The surface this binder covers is a stretch of beta strands and their neighboring loops, where tyrosines and small nonpolar side chains lie among acidic residues. It belongs to a mannose-6-phosphate isomerase type II C-terminal domain-containing protein from a marine sediment metagenome, and the sequence may be just one domain of it.

Target: MNNLLRPMYTKKSWGSEIVWAITDHYMAKTVEIEPYKITDLVVYEKKEKHIKVVYGTLVLAIGQCCGDESDLEYFEMPTGWTRYIGPGMMYRYGATHEKVGIEEISSPEMDDAIIITPVDELNFGGSK

The starting minibinder, 74 residues long: DEERARRNSISFFLGILMNKNSSPSLKKLAIEALEELVKEDPSSLKIIAEILAKRGKNLDEFSARALAEIFASN

Modelled complex:
Amino acid sequence: MNNLLRPMYTKKSWGSEIVWAITDHYMAKTVEIEPYKITDLVVYEKKEKHIKVVYGTLVLAIGQCCGDESDLEYFEMPTGWTRYIGPGMMYRYGATHEKVGIEEISSPEMDDAIIITPVDELNFGGSK
Amino acid sequence: DEERARRNSISFFLGILMNKNSSPSLKKLAIEALEELVKEDPSSLKIIAEILAKRGKNLDEFSARALAEIFASN
Repeated sequence: MNNLLRPMYTKKSWGSEIVWAITDHYMAKTVEIEPYKITDLVVYEKKEKHIKVVYGTLVLAIGQCCGDESDLEYFEMPTGWTRYIGPGMMYRYGATHEKVGIEEISSPEMDDAIIITPVDELNFGGSK
Repeated sequence: DEERARRNSISFFLGILMNKNSSPSLKKLAIEALEELVKEDPSSLKIIAEILAKRGKNLDEFSARALAEIFASN
């Protein structure tokens, strides 16, 4: 059983993440994206999640696993909107002129992400 | 590196303009983002031009005019 004793904060070049709950059944995370920043393009092998935009307007880029990045579809998600993202979907977030806040509720898998296109080169200095 | 991160951001917003399913409001937001990226670093214009030369497809008249305005202003 992996229980989180206190919030786990991660600073990113594009904003931040706070994991504030982990149980055997779910994980809860807050994501904040600074104006004009984007996140990594990722795919999760098993994790499924629902996201809710809590402030700002999110741009969600989403596509099929193993699809070409040029085939991503882009969705504008204003404050209050929600979306399901299932295993095998390839996606990234972006913000426009305002900061964006997102709450994510997901299945509990940790370290399940496959990073397709990183946004922060410094975090992937081991590229070969 | 900083240039690759900037290229990725520019590619993202240009991708919005080149996606046939993007709404007019989303395209307007993408144009505003590209304007800001150019304001922050004018080298963004070269990156925009490079991506358009390689992948410039599905641009509607609104997007094409807005991009032309960005180039004309710089």

The binder meets the target with two helices. From the first, Phe12 rests against the target's Ile38, Val59, Tyr74, Arg92 and Gly94. From the second, Leu26 lies on the target's Val59, Tyr74 and Glu76. All structures and binding effects here come from a prediction model, with no laboratory measurement behind them. Each variant mutates the binder and is compared with the parent sequence, the best design up to that point.

Q: What happens on changing asparagine 8 to alanine?

A: The variant is predicted to bind better and becomes the parent. Asn8, in the first helix, hydrogen-bonded to the backbone of the target's Pro118. Alanine gives that up and only grazes the target's Ile38, Arg92 and Val119, while the binder's Ala5 now packs against Val119. A small, helix-friendly residue may let the helix sit more comfortably.

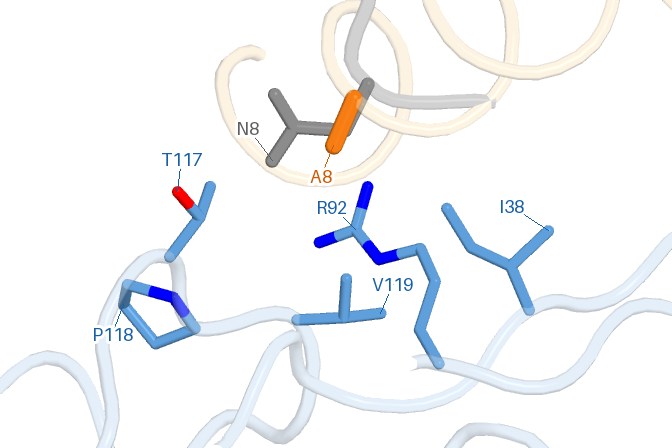
Asparagine 8 to alanine near the target's Ile38, Pro118 and Val119, with the old side chain gray, the new one orange and target residues blue. These views use one predicted model apiece and draw its polar contacts as dashes; some don't hold up in repeat predictions, and the text doesn't count them.

Q: How about leucine 26 to valine?

A: It scores below the parent. Valine keeps the target's Val59 and Glu76 but no longer reaches Tyr74, and the binder's Ala5 loses its new contact. The shorter side chain probably leaves this patch underfilled.

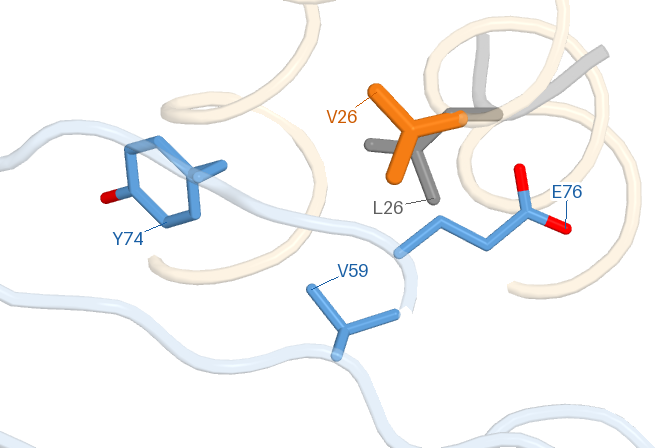
Leucine 26 to valine beside the target's Val59, Tyr74 and Glu76.

Q: What about phenylalanine 12 to tryptophan, serine 25 to alanine, glutamate 36 to lysine and arginine 55 to lysine together?

A: The calculation strongly disfavors them. Trp12 keeps the old ring's partners and adds the target's Tyr93, and Lys55, in a loop, settles against the target's Ser70. But the binder shifts, Ala25 cannot make serine's hydrogen bond to the target's Glu76, and Lys36 leaves the target's Tyr36. No single mutation can be blamed.

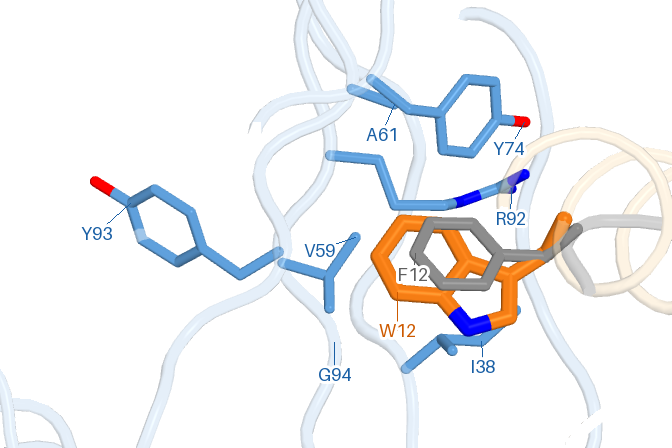
Phenylalanine 12 to tryptophan among the target's Ile38, Val59, Tyr74 and Tyr93.

Q: And alanine 5 to tyrosine, phenylalanine 12 to methionine, alanine 33 to leucine and arginine 55 to tyrosine?

A: This variant is predicted to bind far worse. The model cannot place it reliably, so the new contacts are unknown. It removes the central ring and enlarges two alanines that lay against the target's Val119 and Tyr36; either kind of change could spoil the fit.

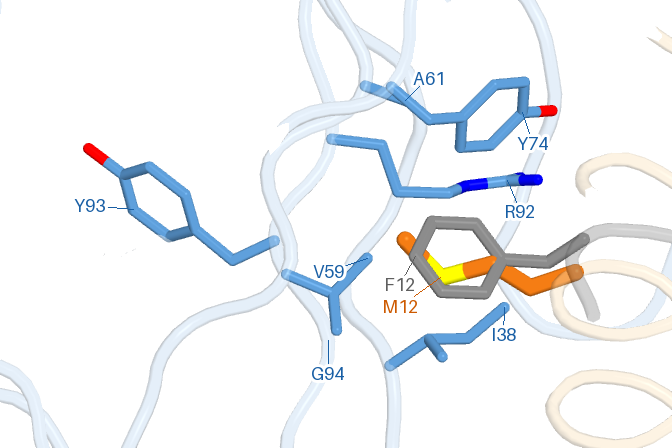
Phenylalanine 12 to methionine, with the target's Ile38, Val59, Tyr74 and Arg92.

Q: What comes of phenylalanine 13 to leucine with serine 22 to glycine?

A: The pair scores far below the parent. Phe13, in the first helix, packed against the target's Tyr36, whereas leucine only brushes Thr96. Gly22 loses serine's faint touch on the target's Tyr74, and the binder shifts, shedding contacts from Arg4, Ala5 and Leu29. Lost aromatic packing or a floppier loop could be responsible.

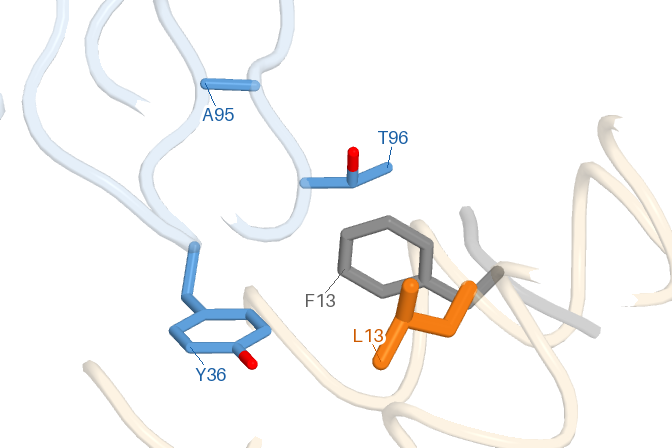
Phenylalanine 13 to leucine near the target's Tyr36, Ala95 and Thr96.

Q: How does phenylalanine 12 to tryptophan fare alongside glutamate 36 to leucine?

A: It is heavily disfavored, and no dependable complex emerges. Both variants carrying Trp12 fall sharply, hinting that the larger ring is a poor fit. Both also replace the binder's Glu36, however, so the cause stays open.

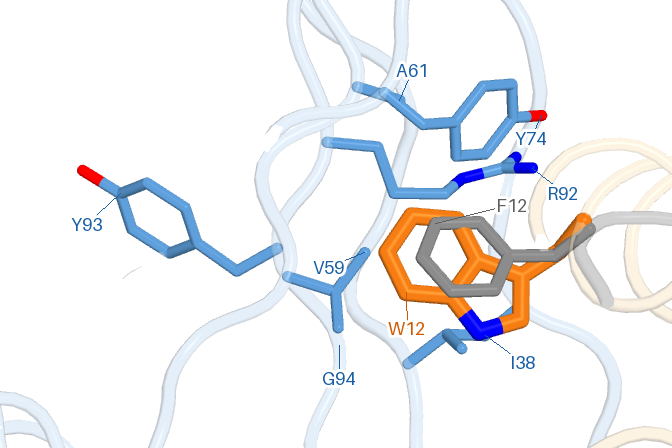
Phenylalanine 12 to tryptophan, with the target's Val59, Ala61, Tyr74 and Gly94.

Q: What does arginine 4 to histidine do?

A: The variant is predicted to bind worse. Arg4, near the start of the first helix, packed against the target's Phe124, while histidine merely skims Thr117, Pro118 and Glu121. Its short, stiff side chain may adapt less well to this loop.

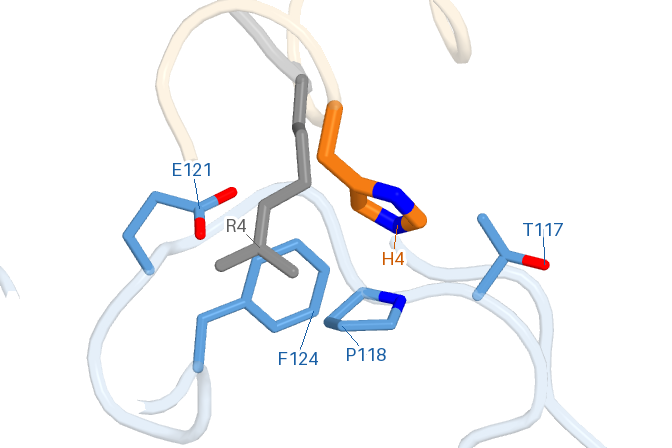
Arginine 4 to histidine near the target's Pro118, Glu121 and Phe124.

Q: What about aspartate 1 to glycine with glycine 15 to serine?

A: The calculation favors this pair, and both mutations carry forward. Ser15, in the first helix, packs against the target's Tyr74, which glycine hardly reached. Gly1 removes a negative charge near the target's Glu121. The binder's Ser9 gains a hydrogen bond to the backbone of the target's Tyr36, and Leu26 reaches the target's Phe75, although the binder's Arg4, Ala5 and Phe12 lose some packing. Either mutation could account for the gain.

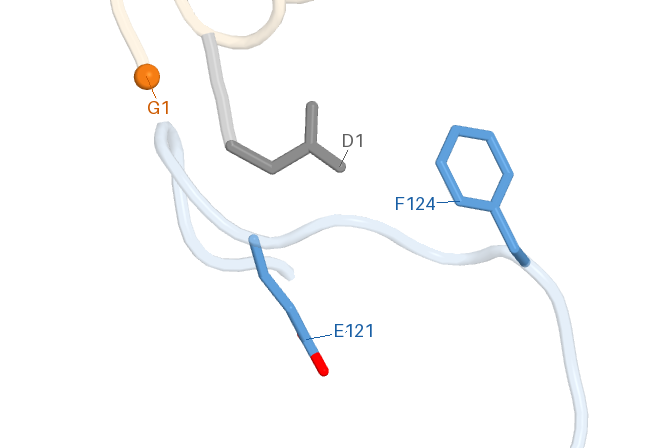
Aspartate 1 to glycine beside the target's Glu121 and Phe124.

Q: What is the effect of leucine 26 to phenylalanine?

A: It scores about level with the parent, which stays. The ring keeps the target's Val59, Tyr74 and Phe75 and adds Glu76. Elsewhere contacts are traded: the binder's Glu2 gains a backbone hydrogen bond, while Ser9 and Asn19 lose their bonds to the target. There appears to be room for a larger nonpolar residue, but no net reward.

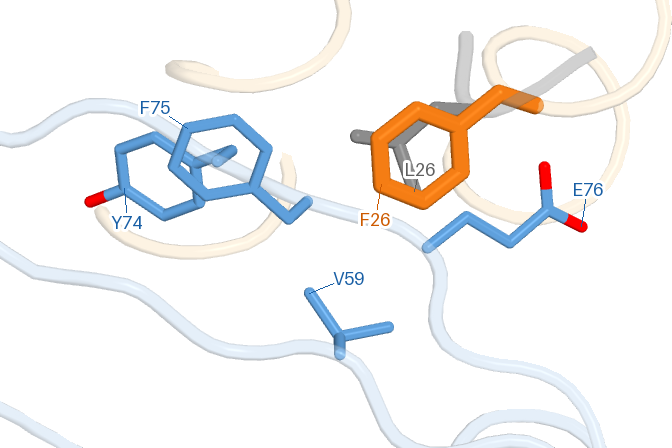
Leucine 26 to phenylalanine against the target's Val59, Tyr74, Phe75 and Glu76.

Q: And serine 9 to valine, phenylalanine 13 to glutamate, serine 23 to asparagine and leucine 26 to phenylalanine?

A: This combination is predicted to bind much worse, and its placement is uncertain. Phe26 was tolerated alone and Ser23 had no stable contact, so suspicion falls on positions 9 and 13. Valine lacks serine's hydrogen-bonding hydroxyl, and glutamate puts a charge where a ring met the target's Tyr36.

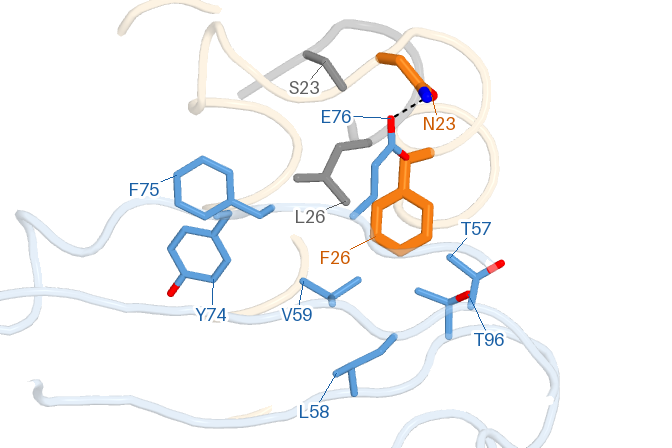
Leucine 26 to phenylalanine and serine 23 to asparagine, with the target's Val59, Tyr74 and Glu76.

Q: How do leucine 26 to alanine and glutamate 36 to asparagine fare?

A: They score well below the parent, a large drop. Asn36 still lies against the target's Tyr36, but Ala26 gives up Val59, Tyr74 and Phe75 and scarcely meets Glu76. The binder's Ser9 also loses its hydrogen bond. Given the valine result, the gap at position 26 is the likelier cause.

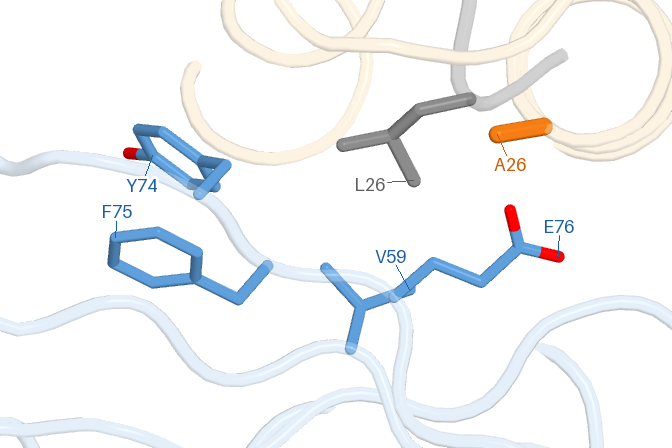
Leucine 26 to alanine, with the target's Val59, Tyr74, Phe75 and Glu76.

Q: What follows from arginine 4 to glutamate with glutamate 36 to glutamine?

A: Predicted binding is about unchanged, and the parent is kept. Arg4 had been packing against the target's Asp120 and Glu121, and Glu4 now brings a like charge close to Asp120. Gln36 stays on the target's Tyr36. New contacts from the binder's Gly1 and Ala8 may offset the repulsion, so a positive charge at position 4 seems dispensable here.

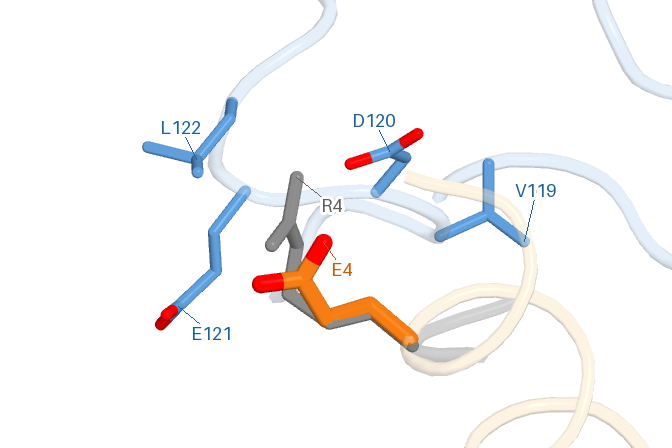
Arginine 4 to glutamate near the target's Val119, Asp120 and Glu121.

Q: What about phenylalanine 12 to glutamate, serine 15 to arginine, asparagine 21 to valine and leucine 26 to glutamine?

A: The calculation disfavors this set by a wide margin and finds no convincing arrangement. Both main nonpolar contacts turn polar, a long charged residue replaces the serine beside the target's Tyr74, and valine cannot make Asn21's hydrogen bond to the target's Glu73. Any of these could be costly.

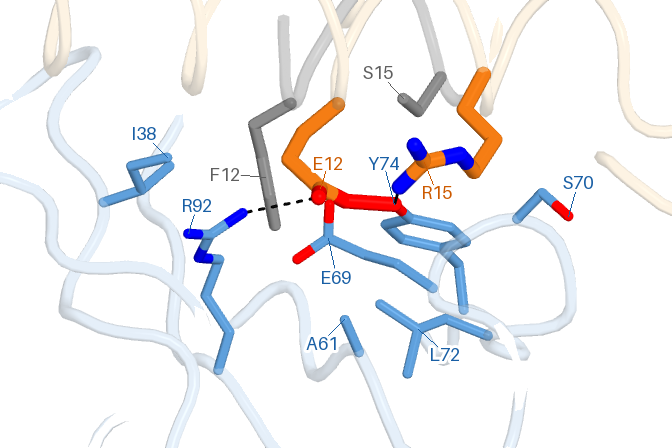
Phenylalanine 12 to glutamate and serine 15 to arginine, with the target's Ile38, Leu72, Tyr74 and Arg92.

Q: And phenylalanine 13 to tyrosine with leucine 26 to asparagine?

A: The variant scores far below the parent, with too uncertain a structure to read contacts from. Tyrosine adds only a hydroxyl, whereas asparagine makes position 26 shorter and polar. The latter seems the bigger disturbance, though the two are not separated.

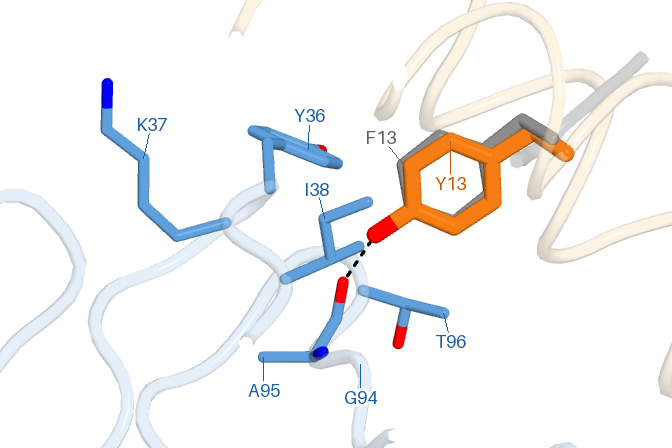
Phenylalanine 13 to tyrosine near the target's Tyr36, Ile38 and Thr96.

Q: What happens with serine 15 to methionine and glutamate 40 to phenylalanine?

A: The pair is predicted to bind worse. Met15 packs against the target's Tyr74, as serine did. Phe40, in the second helix, loses glutamate's slight touch on the target's Tyr36. These small contact changes do not explain the drop.

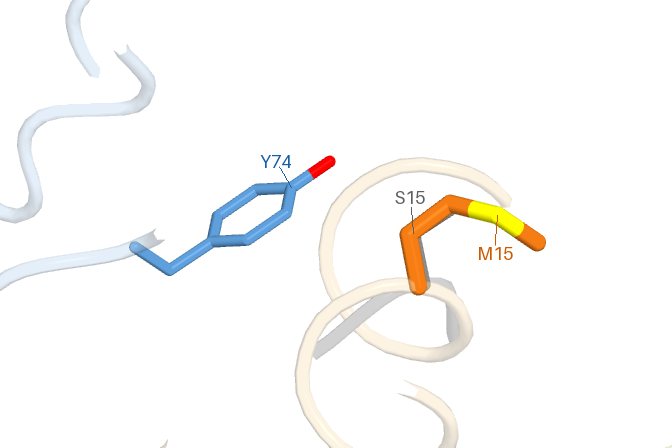
Serine 15 to methionine beside the target's Tyr74.

Q: How about alanine 5 to arginine, serine 11 to aspartate, isoleucine 16 to valine and asparagine 21 to lysine?

A: This variant scores above the parent and replaces it. Where alanine made only glancing contact, Arg5 packs against the target's Ser13, Val119 and Asp120, forming a salt bridge with Asp120. Lys21, in the loop between the helices, turns a hydrogen bond with the target's Glu73 into a salt bridge. Val16 stays on the target's Tyr74, position 11 still has no steady partner, and the binder's Phe13 leaves the target's Tyr36. Charge pairing is a plausible explanation, but no mutation is isolated.

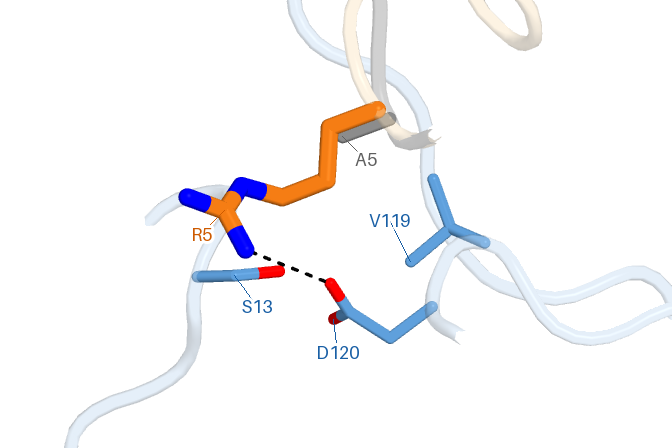
Alanine 5 to arginine with the target's Ser13, Val119 and Asp120.

Q: What does glutamate 36 to proline do?

A: It is disfavored by the calculation. Pro36 still packs against the target's Tyr36, and the binder's Phe13 gains the target's Thr96, so the contacts offer no explanation. Proline lacks a backbone NH and may strain the second helix.

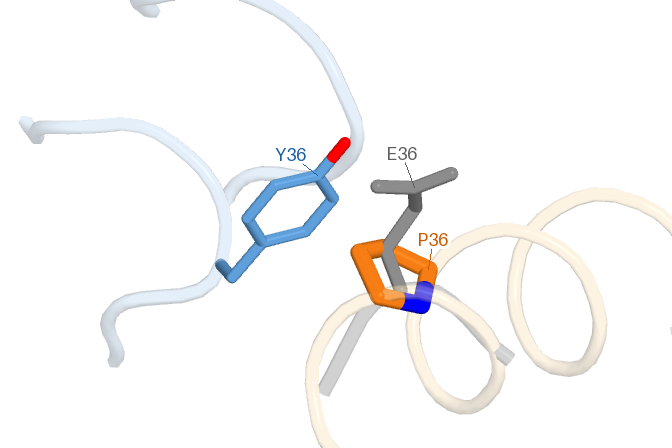
Glutamate 36 to proline beside the target's Tyr36.

The best design overall carries Gly1, Arg5, Ala8, Asp11, Ser15, Val16 and Lys21. It is predicted to bind far better than the starting design, with a confidently modelled interface.

Final sequence: GEERRRRASIDFFLSVLMNKKSSPSLKKLAIEALEELVKEDPSSLKIIAEILAKRGKNLDEFSARALAEIFASN

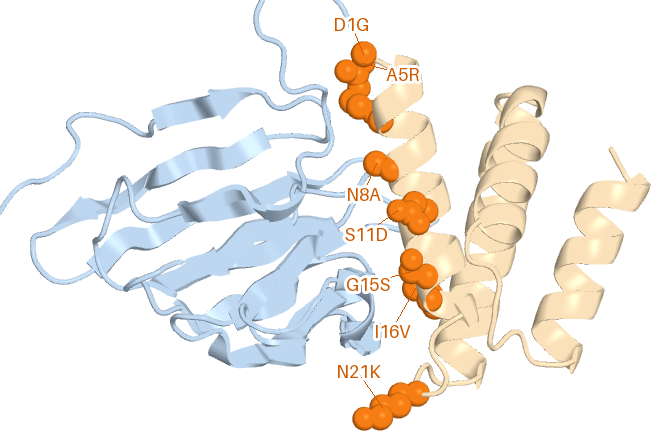
The final complex, with the target pale blue, the binder pale orange and side chains that differ from the start as orange spheres.

For this target, the predictions favor a nonpolar center on its Ile38, Val59 and Tyr74, supplied by phenylalanine at binder position 12 and leucine or phenylalanine at 26. The binder's Ser15, Val16 and Asn19 also gather around the target's Tyr74, and alanine is preferred to asparagine at position 8.

Around that center, the favored design pairs Arg5 and Lys21 with the target's Asp120 and Glu73, and keeps hydrogen bonds from Ser9 to the backbone of the target's Tyr36 and from Ser25 to its Glu76.

The calculations argue against shortening position 26, against histidine at 4 and against proline at 36. Every variant that replaces the binder's Phe12 or Phe13, or makes position 26 polar, scores far lower, though always in the company of other mutations.